Fitting a minibinder to a carboxypeptidase regulatory-like domain

A methionine on a short helix marks this site, offering a flexible, greasy side chain beside a long loop and a pair of strands. The target is a carboxypeptidase regulatory-like domain-containing protein from Planctomycetales, and the binder is a helical miniprotein of 72 residues. Every structure and outcome described here is computed, and none is measured.

Target sequence: MSDALKATFRALPLLACMLGAAGCDSGPETAPVSGTVTFRGQPLRFGTVMFQHESGGQPAIGAIQSDGSFQLTTPGLGDGVRVGPQLVRITCFEGNDPNNSQSLGSGEPVLGRTLIPMKYSSFGGSGLTAEVKSGGEPQSFEFDLAP

Starting binder sequence: SMAERKAEFKEELKKVVSGEDAAKFKDMADKFFENGGRMPAKEYMEMLDFALKKFGDNAEFHALFDKFFTAQ

Predicted complex (target, then binder):
Amino acid sequence: MSDALKATFRALPLLACMLGAAGCDSGPETAPVSGTVTFRGQPLRFGTVMFQHESGGQPAIGAIQSDGSFQLTTPGLGDGVRVGPQLVRITCFEGNDPNNSQSLGSGEPVLGRTLIPMKYSSFGGSGLTAEVKSGGEPQSFEFDLAP
Amino acid sequence: SMAERKAEFKEELKKVVSGEDAAKFKDMADKFFENGGRMPAKEYMEMLDFALKKFGDNAEFHALFDKFFTAQ
């Protein structure tokens, strides 16, 4: 009997050192997130929305479009927002309007006054939150800012 | 005039906050008043983040900031 048929056994046993390491490097679960922002009953026509997961980490960010809508991405995680409870920050400045932007003579962008109350620029102080549900379904949030 | 606004801002600021953090915020804000109520975006965001970090729980500071830096 030839040795060829017995060669299949001497393959090294695959070592089960490949236990699930505590950290999956695929990152946390995310979901697509969009929404709208209004101020004084009107769409906020430019500005920036940020979501920060309560545990910290990279915020999700999106630019506010001329109809008040936004879509978020999370740098390093791609499109969407990390699942879980979020603190929300919204900024809107004079000079940030794409139809009336301002710059220094060097081309460096400048900003003027904020167009919404300062508190909305604070993740912890804005009073704005969102719960991003697991399961990967698109979610939409509406923020109506008080004067 | 911005010179009058800057003087008013400095007077009102010292009634609300004090110490090294207040002095730093005042220095960060100089460009806003010196440039006609505008400043470079990077420095503005640094000033705003600093102010929220140091004075974010101070209601009198929020009112002061909104008076001088928020469109009414």

The methionine is the target's Met118. At the start, the binder surrounds it with Leu48 and Leu52 from helix 3 and with Phe61, His62, Phe65 and Asp66 from helix 4. The binder also makes backbone hydrogen bonds along the target's loop, between Pro109 and Thr114, and its Asp49 forms a salt bridge with the target's Arg89. Each mutant is made from the working design, the highest-scoring sequence up to that point, and compared with it. All substitutions are in the binder.

The H62W mutant is far less likely to bind, by the model. His62 lies against the target's Met118 and Lys119, whereas with tryptophan the binder finds no reliable placement. The larger ring system may be too bulky for this spot, and histidine stays.

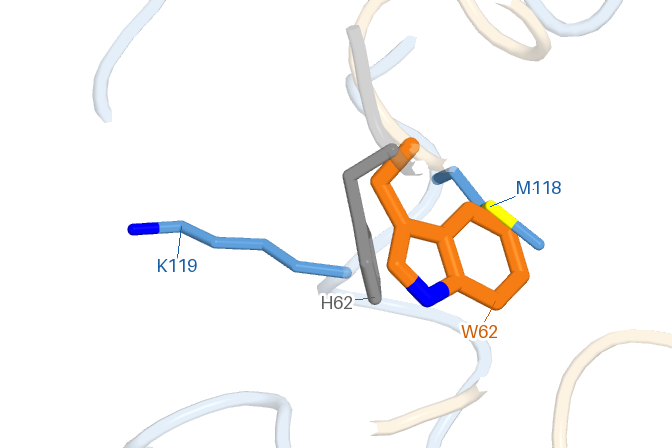
H62W laid onto the earlier design's pose beside target Met118 and Lys119, with the old side chain gray, the new one orange and the target's residues blue. These views use one predicted model apiece and draw its polar contacts as dashes; the text counts only contacts that most of the models share.

R38K scores about level with the working design. Arg38, in the loop before helix 3, only grazes the target's Gln102, Leu111 and Gly112, and lysine does the same while also brushing Val110. One long, positive side chain seems to serve as well as another in so loose a contact. The substitution is not kept.

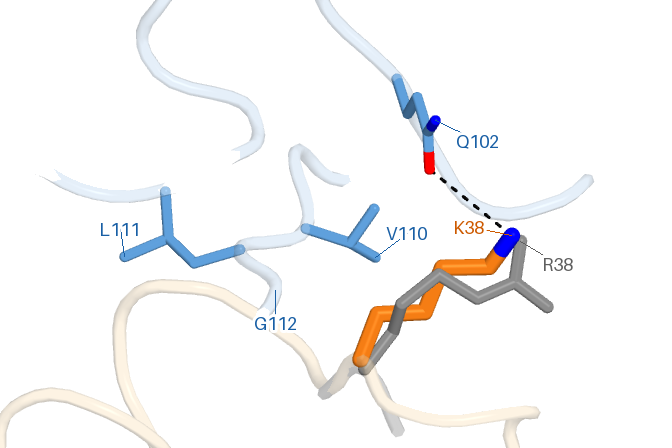
R38K with target Gln102, Val110, Leu111 and Gly112.

Together, M45F, D66V and A71E score far below the working design, and the model cannot settle on a complex. Before the change, Met45 covers the target's Phe93, Asp66 hydrogen-bonds to the backbone of Met118, and Ala71 rests on Arg113 while pairing its backbone with Thr114. Valine cannot make the aspartate's side-chain bond, but the added bulk or charge at the other positions could matter as much.

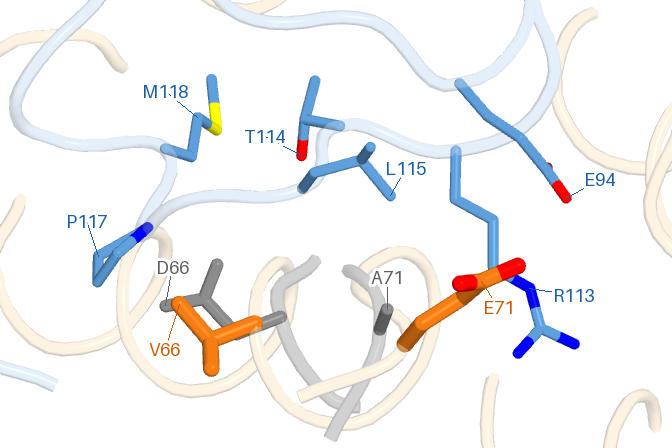
A71E and D66V with target Glu94, Arg113, Thr114, Leu115, Pro117 and Met118.

With F61I and T70S, the binder is less likely to bind, by the model. Phe61 reaches the target's Met118, but the shorter isoleucine makes no lasting contact. Thr70 hydrogen-bonds to the target's Thr114, while serine merely skims it and Arg113. The binder's Leu52 and His62 also lose hold of Met118, suggesting a general loosening around the methionine that cannot be assigned to either substitution alone.

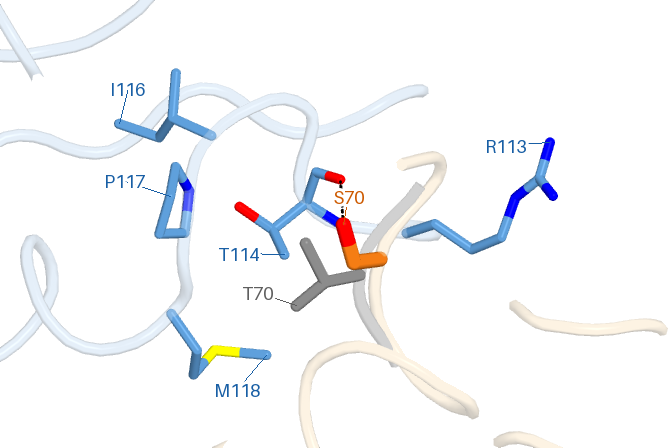
T70S with target Arg113, Thr114, Ile116, Pro117 and Met118.

The combination of F61I, D66S and F69Y falls far below the working design and yields no dependable pose. It alters the ring of Phe61 and the carboxylate of Asp66, both directed at the target's Met118, along with Phe69, whose backbone pairs with Thr114. Tyrosine could in principle keep that pairing, but the individual effects cannot be separated.

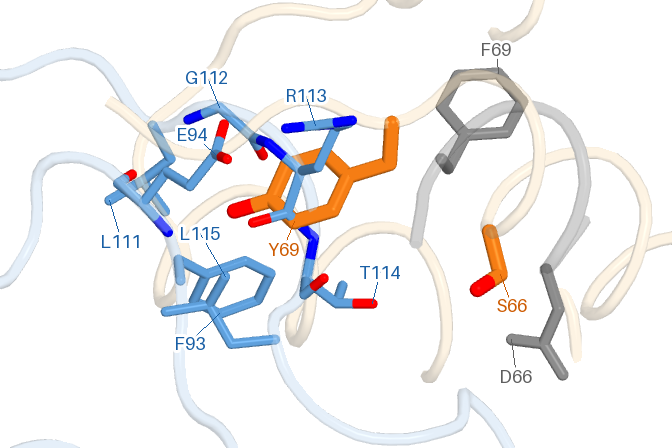
F69Y and D66S laid onto the earlier design's pose, with target Phe93, Glu94 and Leu111 through Leu115.

A mutant carrying Y44P and F65Y is more likely to bind, by the model. Tyr44, near the start of helix 3, lies against the target's Phe93, Leu111 and Gly112 and hydrogen-bonds to the Gly112 backbone. Proline keeps only the Leu111 contact, while Tyr65 sits on Met118 as phenylalanine did. The backbone bond between the binder's Met39 and Leu111 disappears, but Arg38 gains a hydrogen bond to the backbone of the target's Ser103, Pro40 meets Leu104, and Asp66 meets Pro117. The binder appears to reseat itself, although which substitution brings the gain is unknown. This mutant becomes the working design.

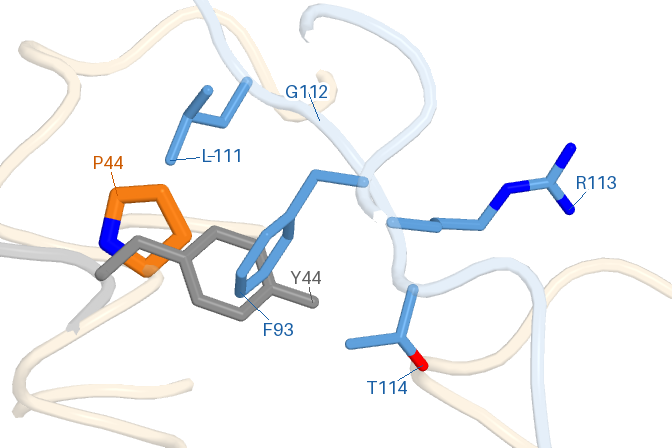
Y44P with target Phe93, Leu111, Gly112, Arg113 and Thr114.

Y65K with F69N scores far below the new working design, with no trustworthy arrangement of the two chains. Tyr65 covers the target's Met118, and Phe69 bonds through its backbone to Thr114. Replacing both rings with polar groups plausibly strips nonpolar surface from the interface and may also weaken the binder's own packing.

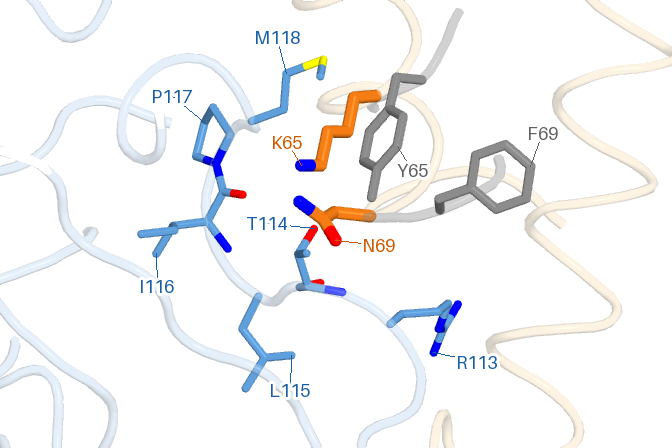
F69N and Y65K laid onto the earlier design's pose, with target Arg113 through Met118.

R38T, A51G and L52I together leave the binder far less likely to bind, by the model. Arg38 now hydrogen-bonds to the target's Gln102 and the Ser103 backbone, and threonine trades these bonds for a contact with Val110. Gly51 grazes Met118 as alanine did, and Ile52 keeps the leucine's contacts with Met118, Ser121 and Ser122. The binder's Ala41 also slips off the target's Pro109. The lost hydrogen bonds are one possible cause, and another is that glycine and branched isoleucine suit a helix less well than the residues they replace.

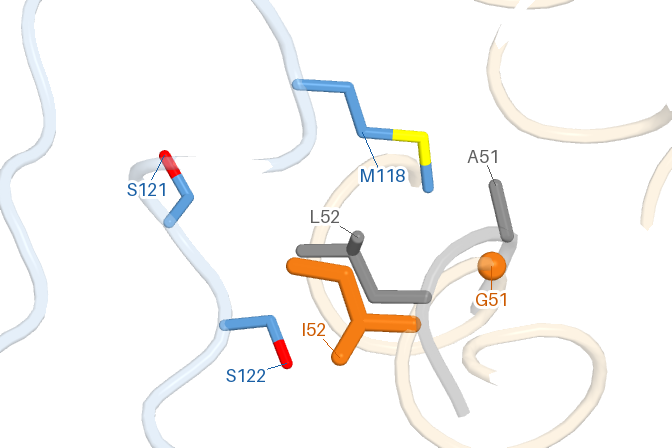
L52I and A51G with target Met118, Ser121 and Ser122.

The model places P40V, A41M and F69Y, taken together, far below the working design and gives no convincing complex. Pro40 touches the target's Leu104, Ala41 nestles against Pro109 and Leu111 with a backbone bond to Pro109, and Phe69 pairs with Thr114. Losing the proline's rigidity or enlarging the alanine could upset the start of helix 3, though Tyr69 may share the blame.

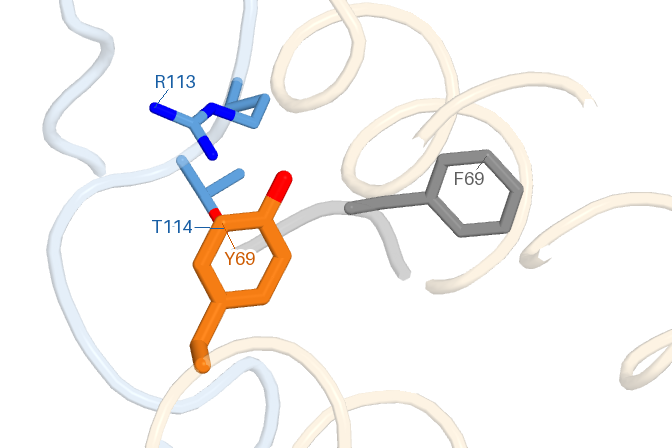
F69Y laid onto the earlier design's pose, with target Arg113 and Thr114.

A41L paired with F61L also scores far below the working design, and its placement is uncertain. Leucine adds bulk where Ala41 closely approaches the target's Pro109 and Leu111, and it removes the ring that Phe61 presents to Met118. Both positions remain hydrophobic, so shape probably matters in at least one of them.

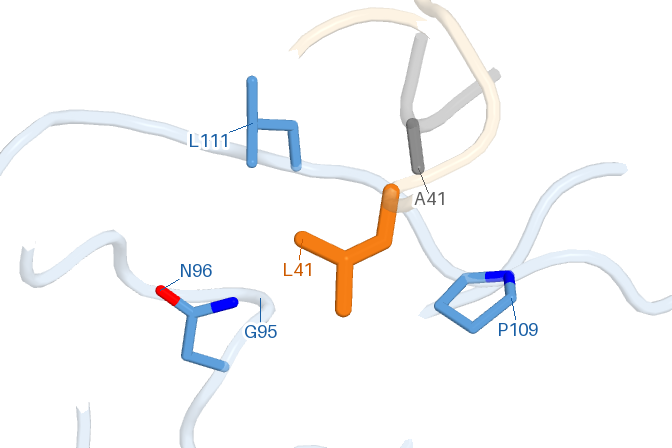
A41L with target Gly95, Asn96, Pro109 and Leu111.

On its own, A41E is less likely to bind, by the model. Glutamate preserves the alanine's backbone bond to the target's Pro109 and its contacts with Pro109 and Leu111, so the contacts do not explain the drop. A large, charged group may be costly beside these nonpolar residues. Alanine stays.

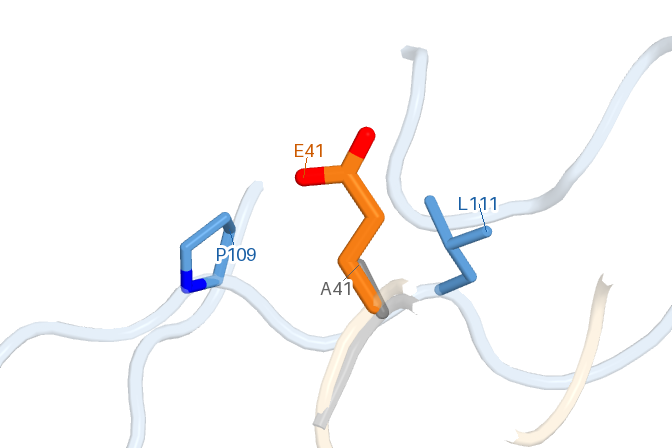
A41E with target Pro109 and Leu111.

L48Q scores far below the working design. Leu48 fits among the target's Phe93, Met118 and Ser121, whereas glutamine makes only glancing contact with them and with Arg89, Thr91 and Thr114. Elsewhere, the binder's Ala41 leaves Pro109, and Phe69 and Thr70 each lose a hydrogen bond to Thr114, although Thr70 now leans on it. A polar amide seems a poor filler for this largely hydrophobic spot, and the disturbance spreads along the interface.

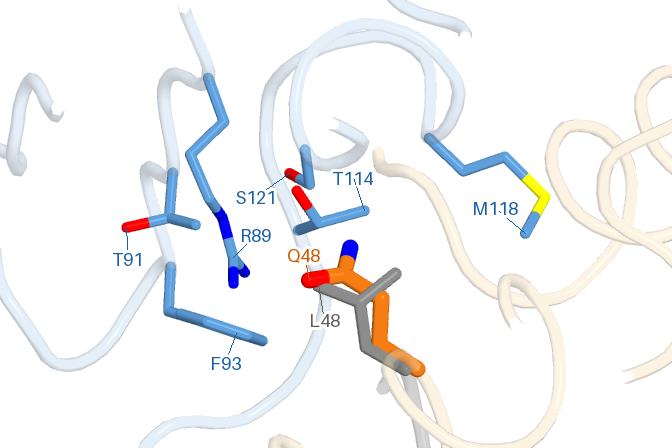
L48Q with target Arg89, Thr91, Phe93, Thr114, Met118 and Ser121.

Y65E makes the binder far less likely to bind, by the model, and no firm pose emerges. The tyrosine ring offers a broad face to the target's Met118. Glutamate replaces it with a charge that favors water, probably a poor partner for methionine.

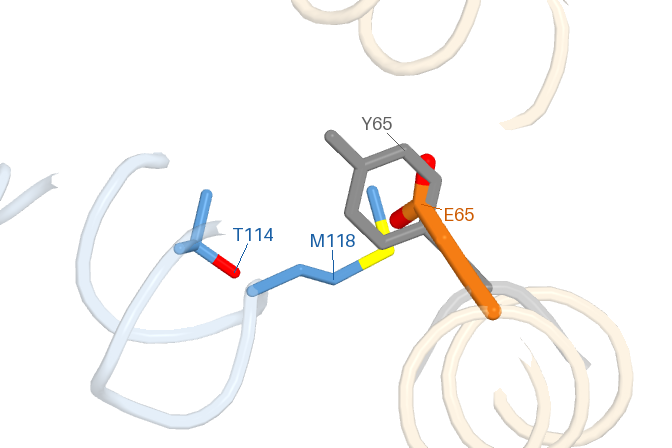
Y65E laid onto the earlier design's pose, with target Thr114 and Met118.

The triple mutant M39P, A51V and D66S scores far below the working design and cannot be docked with any certainty. Met39 only skims the target's loop and Ala51 only skims Met118, while Asp66 touches Pro117 and bonds to the Met118 backbone. Shortening Asp66 may break that bond, but proline also constrains the binder's loop and valine is less suited to a helix than alanine.

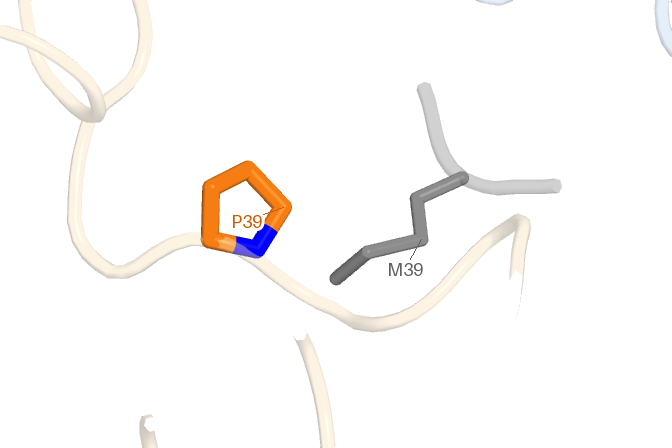
M39P laid onto the earlier design's pose, with no target residue near enough to be drawn.

With Y65M alone, the binder is again far less likely to bind, by the model. The contact of Tyr65 with the target's Met118 gives way to an unresolved complex, even though methionine is nonpolar. Since phenylalanine and tyrosine both hold this contact, the position appears to need an aromatic ring, a common partner for methionine sulfur.

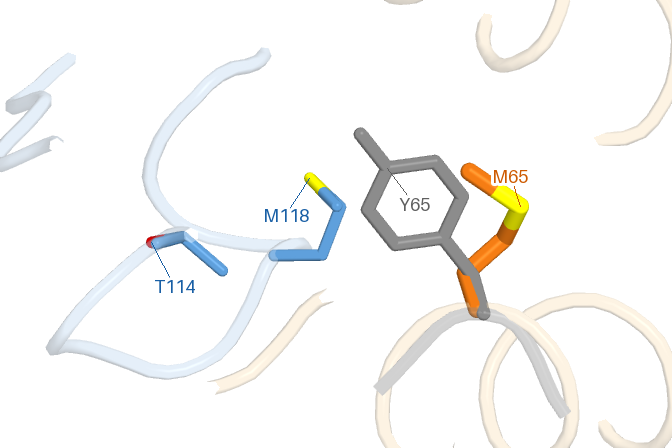
Y65M with target Thr114 and Met118.

L48Y combined with Y65V lands far below the working design, without a credible pose. Tyrosine may crowd the space that Leu48 fills among the target's Phe93, Met118 and Ser121, and valine removes the ring of Tyr65 from Met118. The other results at position 65 suggest that this loss could suffice, so tyrosine at 48 cannot be judged separately.

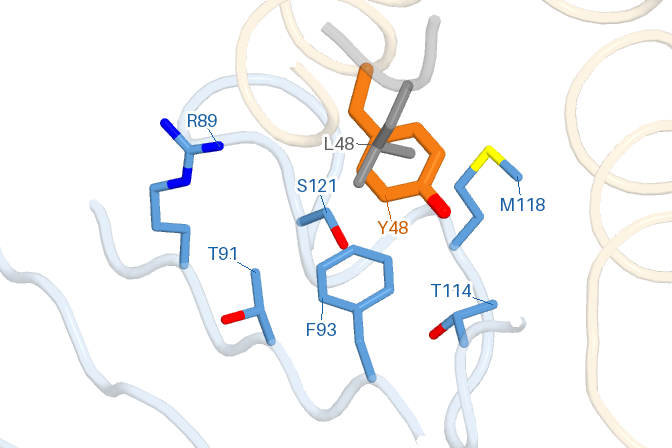
L48Y with target Arg89, Thr91, Phe93, Thr114, Met118 and Ser121.

L52N scores above the working design. Leu52 lies against the target's Met118, Ser121 and Ser122. Asparagine gives up Ser121, keeps the other contacts and adds a hydrogen bond to the Met118 backbone, while the binder's Leu48 gains a contact with Thr114. An amide probably suits this more polar edge of the methionine patch because it finds a bonding partner there. This mutant is now the working design.

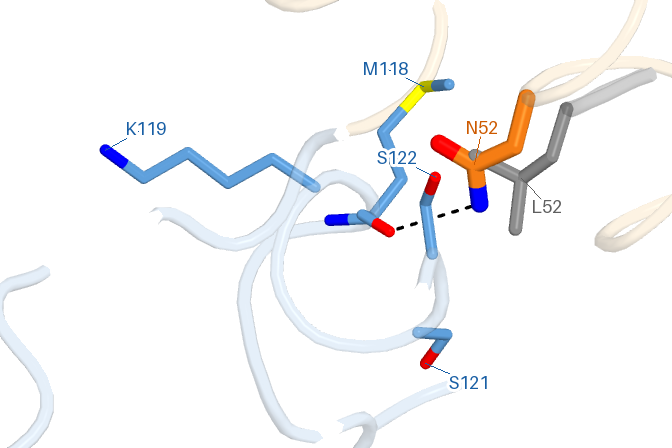
L52N with target Met118, Lys119, Ser121 and Ser122.

Adding L13Y, M39L and H62K makes the binder more likely to bind, by the model. Position 13, in helix 1, has no persistent target contact before or after. Leu39 brushes the target's Leu104, Pro109 and Val110 as methionine did, and now Leu111 too. Lys62 keeps the histidine's contact with Met118 but not with Lys119. These small changes do not explain the gain or single out its source, and all three substitutions are carried forward.

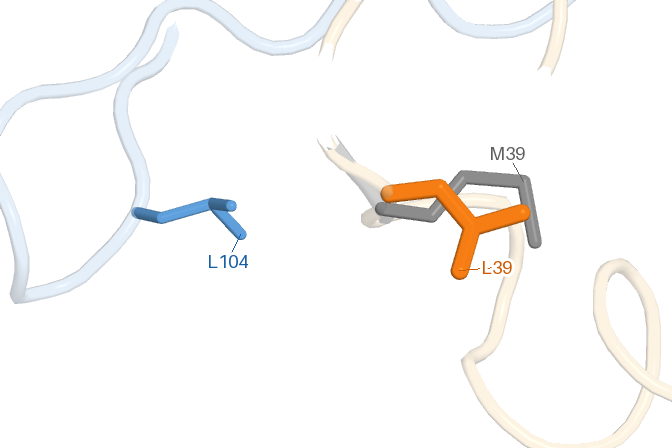
M39L with target Leu104.

This last mutant is the best design overall. It carries L13Y, M39L, Y44P, L52N, H62K and F65Y, scores far above the starting binder and has a confidently predicted interface.

Final binder sequence: SMAERKAEFKEEYKKVVSGEDAAKFKDMADKFFENGGRLPAKEPMEMLDFANKKFGDNAEFKALYDKFFTAQ

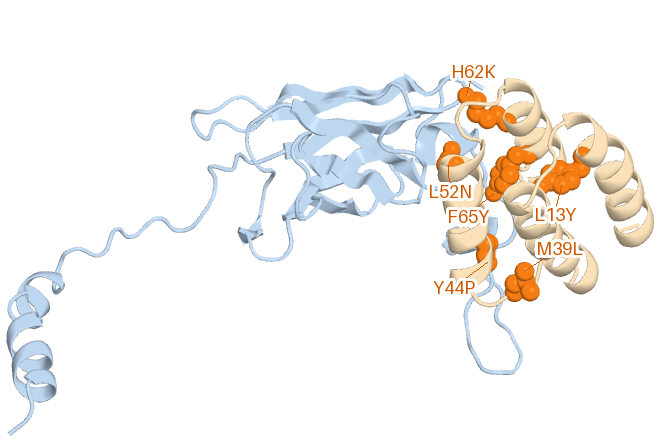
The whole final complex, with the target pale blue, the binder pale orange and the side chains that differ from the start as orange spheres.

The predictions favor a binder that encloses the target's Met118 with nonpolar surface and bonds to its backbone from the rim. Single substitutions give the clearest support for leucine at binder position 48, an aromatic ring at 65, asparagine at 52 and alanine over glutamate at 41. Phe61 and Asp66 also engage the methionine and seem worth keeping, though they are only ever changed alongside other residues.

Around this center, the favored design pairs the backbones of Phe69 and Ala71 with the target's Thr114, to which Thr70 also bonds. It covers the target's Leu111 and Phe93 with Ala41, Pro44 and Met45, and reaches Gln102 and Ser103 with Arg38. It also retains the salt bridge from Asp49 to Arg89, whose contribution is untested. The predictions argue against glutamine at 48, glutamate or methionine at 65, and tryptophan at 62, where histidine and the slender lysine both fit. Polar side chains appear to belong at the edges of this site, where they can find a partner.